Target, a DUF4828 domain-containing protein from Ligilactobacillus: MKHGGLIKKFGRSILNKIPHKKDRSKANQKLQTALPLIYAGTWLFIDDLSQKHHKLEITVDLNILIDSHELPGKIERLDESSLVFLDTYGYHLQISAENLHPVSVYDEADNRSYDLSEYYK

Starting design, a 73-residue minibinder: SIEEVVFEIREELREQGDPQFANIALRTISQIINDPAENPKEKEEKLAQVLEAVEKGLTPEELIVSLHEILQQ

The target site combined a helical stretch (K30, L31, T33, A34, L37, I38) with nearby loop and strand residues, including A40, W43, N99, L100, H101 and E118. The binder met it with helix 2 (Q20, N23, I24, R27) and helix 4 (P60, E61, I64, V65, H68, E69, L71). All structures and binding outcomes here were computed, not measured. Each step made one edit to the template, meaning the best binder so far.

## Step 1: E69R

Binder E69, on helix 4, formed a salt bridge with target K30. With arginine there, computed binding went down sharply. The variant could not be placed reliably on the target, possibly because the new positive charge repelled K30.

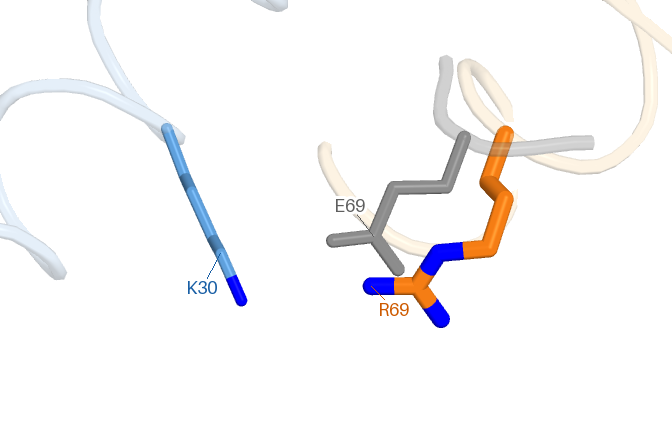
E69R beside target K30, with the old side chain gray, the new one orange and target residues blue. These views use one predicted model apiece and draw its polar contacts as dashes; a bond that most other predictions lack is treated as absent in the text.

## Step 2: H68Y

The neighbouring H68 hydrogen-bonded to the backbone of target T33 and lay against T33, A34 and L37. Tyrosine ranked far better, and this variant became the template. Its ring covered T33 and A34 and reached target V60, while binder I64 picked up A34. The larger ring probably buried enough surface to outweigh the lost hydrogen bond, though contacts also shifted elsewhere.

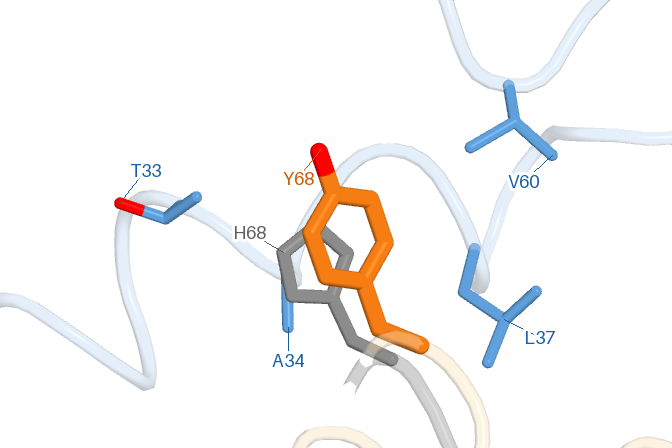
H68Y with target T33, A34, L37 and V60.

## Step 3: I64L

On helix 4, I64 sat among the target's nonpolar A34, L37, I38 and L100. Leucine left computed binding about level, so the template kept isoleucine. L64 held all of these except L100, which binder E61 now touched. A hydrophobic side chain of equal size apparently served about as well.

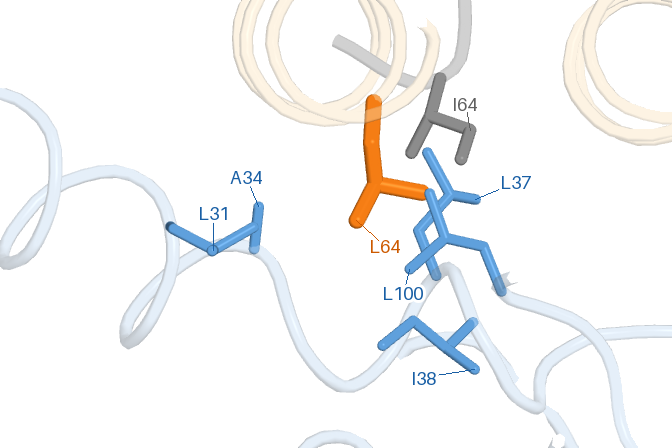
I64L among target L31, A34, L37, I38 and L100.

## Step 4: N23W

Binder N23, on helix 2, rested against target H101 and hydrogen-bonded to E118. The modelled interface deteriorated badly with tryptophan. W23 still touched H101, but the E118 bond disappeared, as did the bond from binder R27 to the target's L100 backbone. The bulky ring likely disturbed both polar contacts.

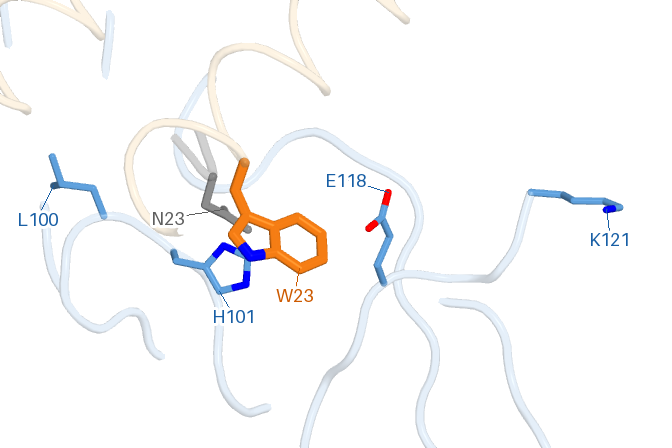
N23W near target L100, H101 and E118.

## Step 5: N23S

Serine was next to replace N23, the partner of target H101 and E118. The variant ranked about the same and was not carried forward. S23 hydrogen-bonded to both residues, suggesting that a small hydroxyl could do the amide's job.

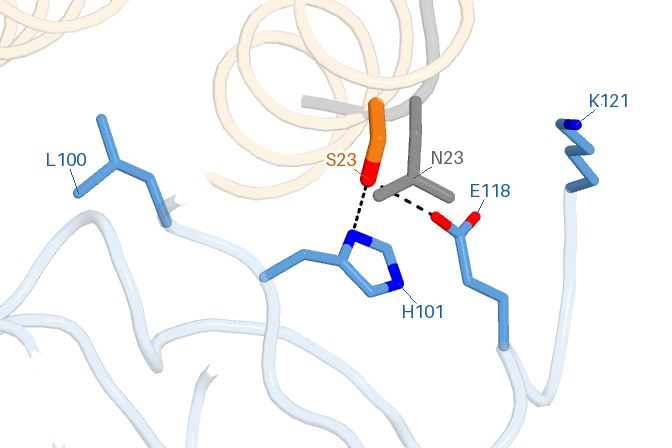
N23S near target L100, H101 and E118.

## Step 6: E69D

This edit shortened the binder acid that paired with target K30. Computed binding hardly moved, and E69 stayed. D69 had no persistent contact with the target, so the salt bridge looked dispensable. Arginine's cost in step 1 therefore probably came from its own charge or bulk.

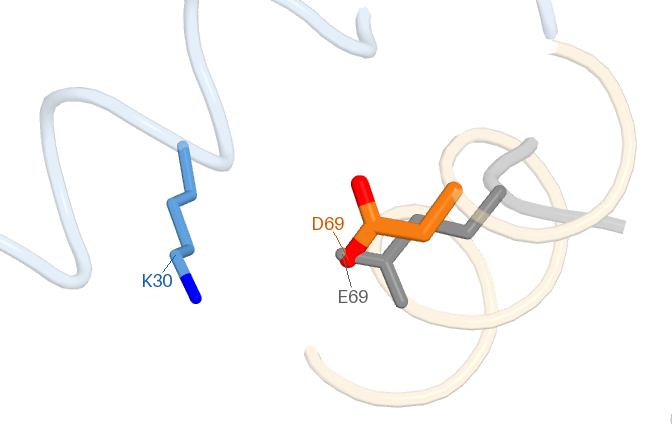
E69D beside target K30.

## Step 7: R27K

From helix 2, R27 lay against target W43 and hydrogen-bonded to the backbone of L37, I38, A40 and L100. Lysine ranked worse. It kept W43 and the bonds to L37 and I38, but lost those to A40 and L100. Charge alone seemed insufficient: arginine's broad guanidinium group can bridge backbone carbonyls that a single amine cannot span.

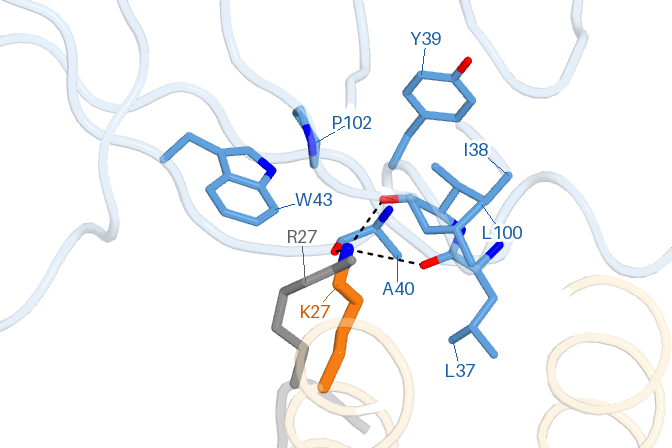
R27K with target L37, I38, A40, W43 and L100.

## Step 8: R27W

Tryptophan then replaced the same arginine, with its bonds to the target backbone and its contact with W43. Computed binding fell steeply, and no dependable bound arrangement emerged. A rigid, bulky indole presumably could neither fit the space nor reproduce the hydrogen bonds.

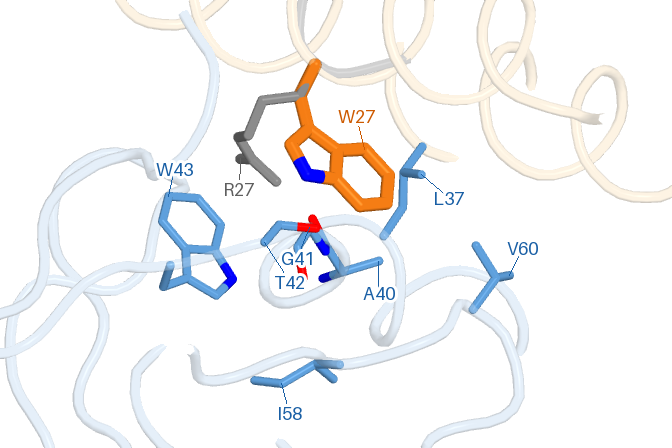
R27W laid onto the earlier design's pose, near target L37, A40, W43 and V60.

## Step 9: Y68T

The template's Y68 covered target T33, A34 and V60. With threonine, the modelled interface deteriorated. T68 touched only A34 and was probably too short to span the patch, consistent with the ring's reach having mattered in step 2.

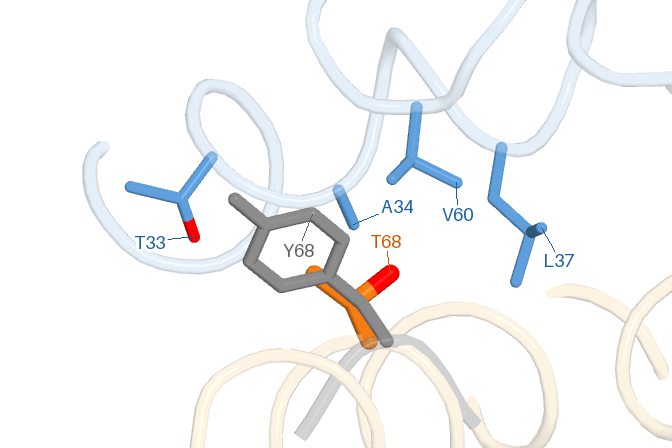
Y68T with target T33, A34, L37 and V60.

## Step 10: I64M

Methionine took the place of binder I64 against target A34, L37, I38 and L100. This variant ranked far worse. M64 lost L100, kept the others and added target L31. Leucine had also lost L100 without penalty, so the contacts did not explain the drop. The longer, more flexible chain may have been costlier to seat.

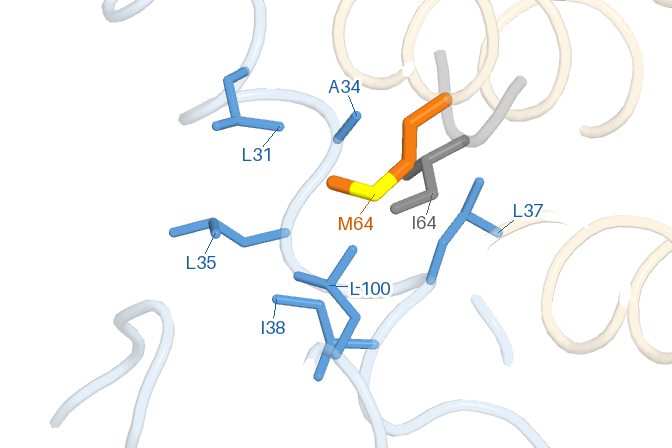
I64M among target L31, A34, L37, I38 and L100.

## Step 11: Q20S

Binder Q20, on helix 2, leaned on target N99. Serine made no real difference to computed binding, and the template was unchanged. S20 kept the contact and added a hydrogen bond to the N99 backbone, which perhaps only repaid the cost of displacing water.

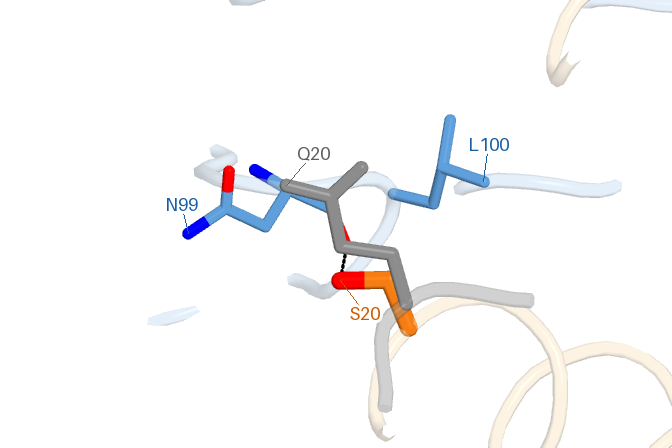
Q20S beside target N99 and L100.

## Step 12: T28V

T28, on helix 2, only grazed target L37. Swapping its hydroxyl for a methyl group sent computed binding down. V28 made fuller contact with L37, while binder L67 lost its own contact there. The new packing may have crowded the site, or the hydroxyl may have been useful in itself.

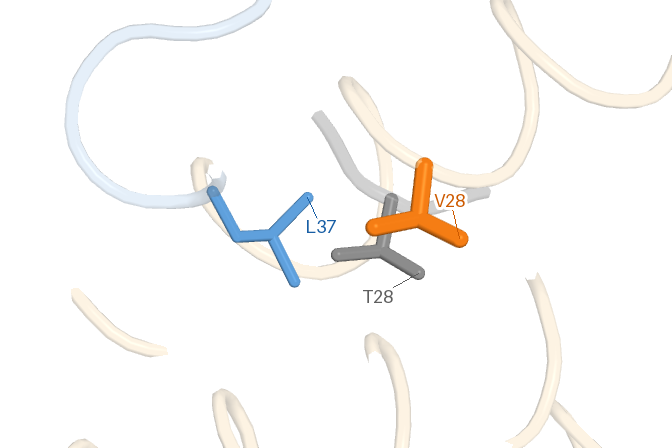
T28V beside target L37.

## Step 13: N23Y

This edit put tyrosine where binder N23 met target H101 and E118. It ranked far below the template. Like tryptophan, Y23 touched H101 but gave up the E118 bond, and binder R27 again lost its bond to the target's L100 backbone. The repeated pattern suggested that large rings did not suit this polar spot.

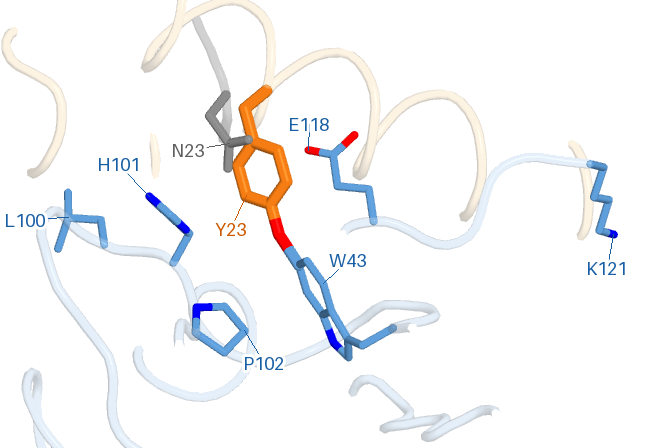
N23Y near target W43, L100, H101 and E118.

## Step 14: Q20I

Isoleucine replaced binder Q20, whose contact was with target N99. The modelled interface improved, and the edit joined H68Y in the template. I20 touched both N99 and target L100, and binder E61 also reached L100. Covering that leucine with nonpolar surface plausibly offered more than serine's hydrogen bond had.

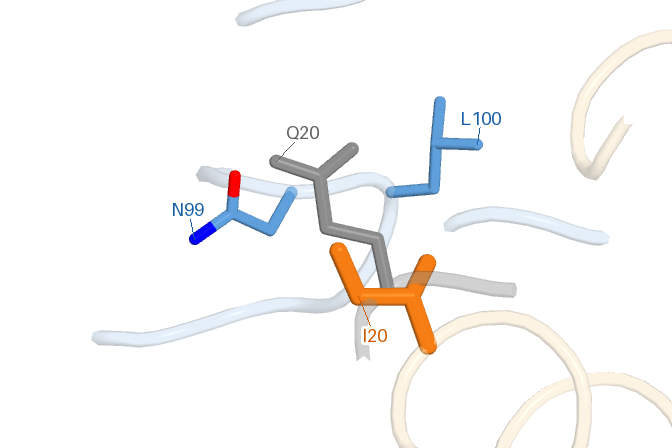
Q20I beside target N99 and L100.

## Step 15: I64L

In the updated template, I64 still contacted target A34, L37, I38 and L100. Leucine again ranked about level and was not kept. L64 let go of L100 as before, while binder L71 gained target L37. The two isomers appeared interchangeable in either background.

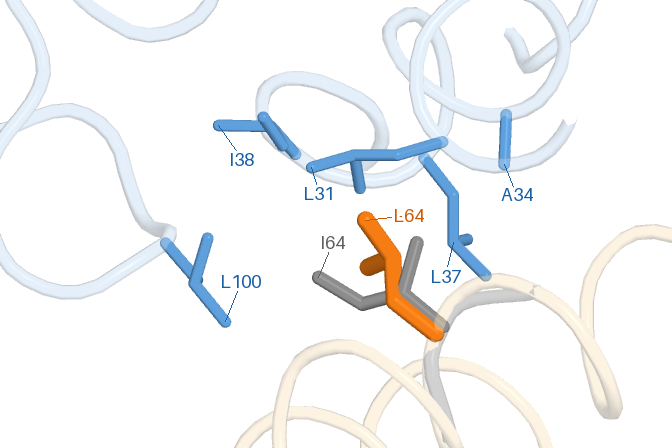
I64L among target L31, A34, L37, I38 and L100.

## Step 16: T28I

Binder T28, still just brushing target L37, was changed to isoleucine. Computed binding went down a long way. I28 pressed against L37 with no other contact changes to account for the loss. Since the penalty exceeded that of the smaller valine, crowding was a reasonable guess.

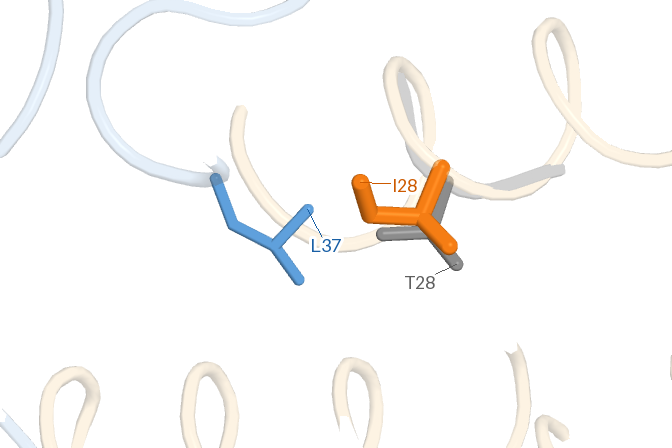
T28I beside target L37.

## Step 17: E38L

E38 lay in a binder loop with no lasting target contact. The leucine variant ranked much like the template, which kept glutamate. L38 did not engage the target either, so the position was probably too remote to matter.

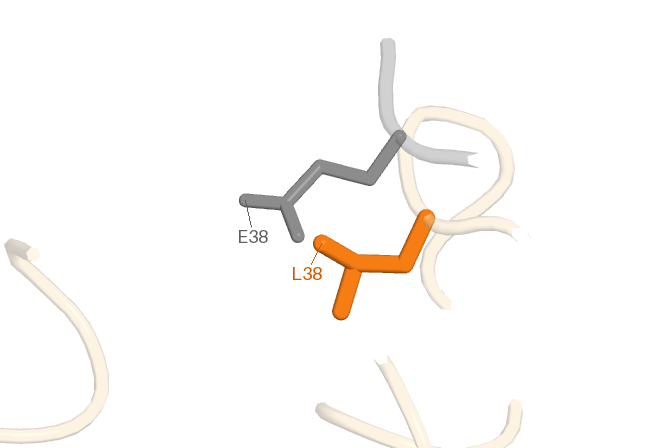
E38L, with no target residue close enough to be drawn.

## Step 18: R27Y

Tyrosine was tried in place of binder R27, which still touched target W43 and bonded to the backbone of L37, I38, A40 and L100. The modelled interface deteriorated. Y27 lay against target L37, A40, G41 and V60 and hydrogen-bonded to the V60 backbone, while binder N23 lost its bond to target E118. The new contacts apparently could not make up for arginine's network.

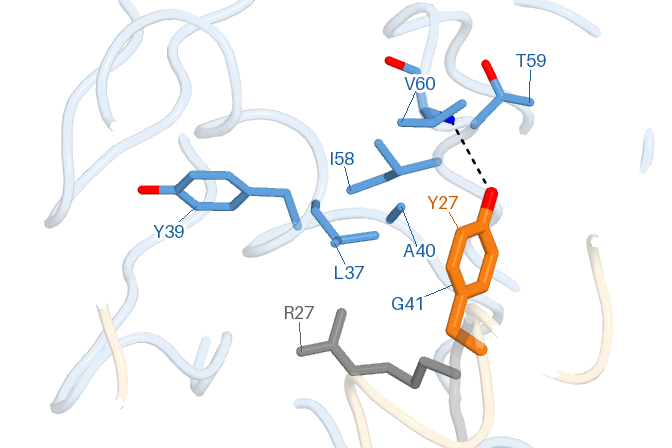
R27Y with target L37, A40, G41 and V60.

## Step 19: Y68K

Binder Y68, by now spanning target T33, A34, P36 and V60, was changed to lysine. The variant ranked far worse, and its position on the target was uncertain. A flexible, charged chain was likely a poor substitute for a ring on this mostly nonpolar patch.

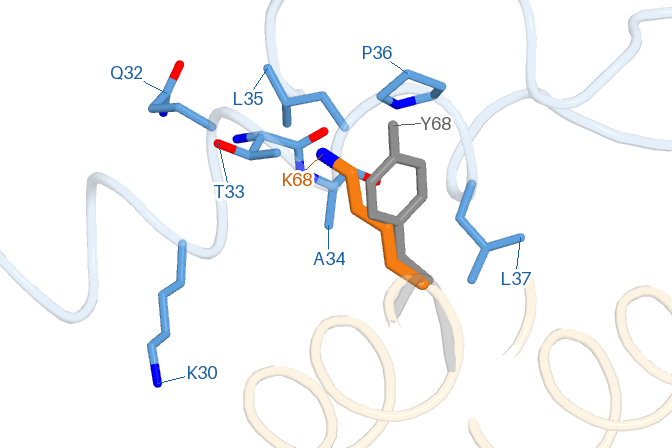
Y68K laid onto the earlier design's pose, near target T33, A34, P36 and L37.

## The final design and what the target wants

The best design carried H68Y and Q20I and ranked far better than the start, with a confidently predicted interface.

Its sequence: SIEEVVFEIREELREQGDPIFANIALRTISQIINDPAENPKEKEEKLAQVLEAVEKGLTPEELIVSLYEILQQ

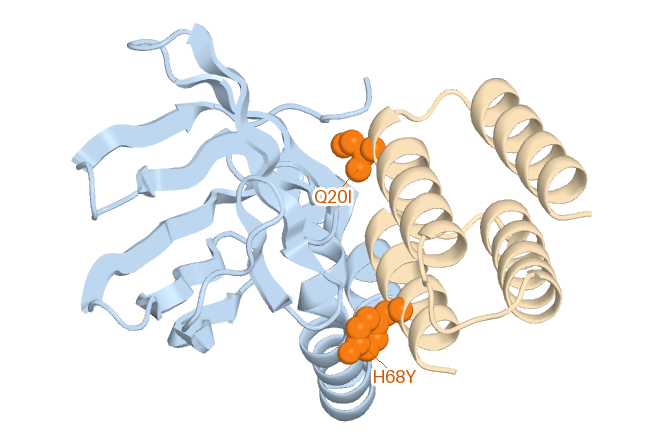
The final complex, with the target pale blue, the binder pale orange and the side chains that differ from the start as orange spheres.

On binder helix 2, the predictions favored arginine at 27, bonded to the target backbone at L37, I38, A40 and L100. They also favored a small polar residue at 23, asparagine or serine, facing target E118, and isoleucine at 20 over target N99 and L100. On helix 4, they favored tyrosine at 68 across target T33, A34, P36 and V60, and isoleucine or leucine at 64 against target A34, L37 and I38. Either acid served at binder position 69. Binder I24, E61 and V65 also lined the interface but were never varied.

The predictions argued against large aromatics at binder position 23, lysine or aromatics at 27, valine or isoleucine in place of T28, methionine at 64, threonine or lysine at 68, and arginine at 69. Added nonpolar surface raised computed binding at 20 and 68, where it reached more of the target's hydrophobic surface and left the hydrogen bonds of binder R27 intact.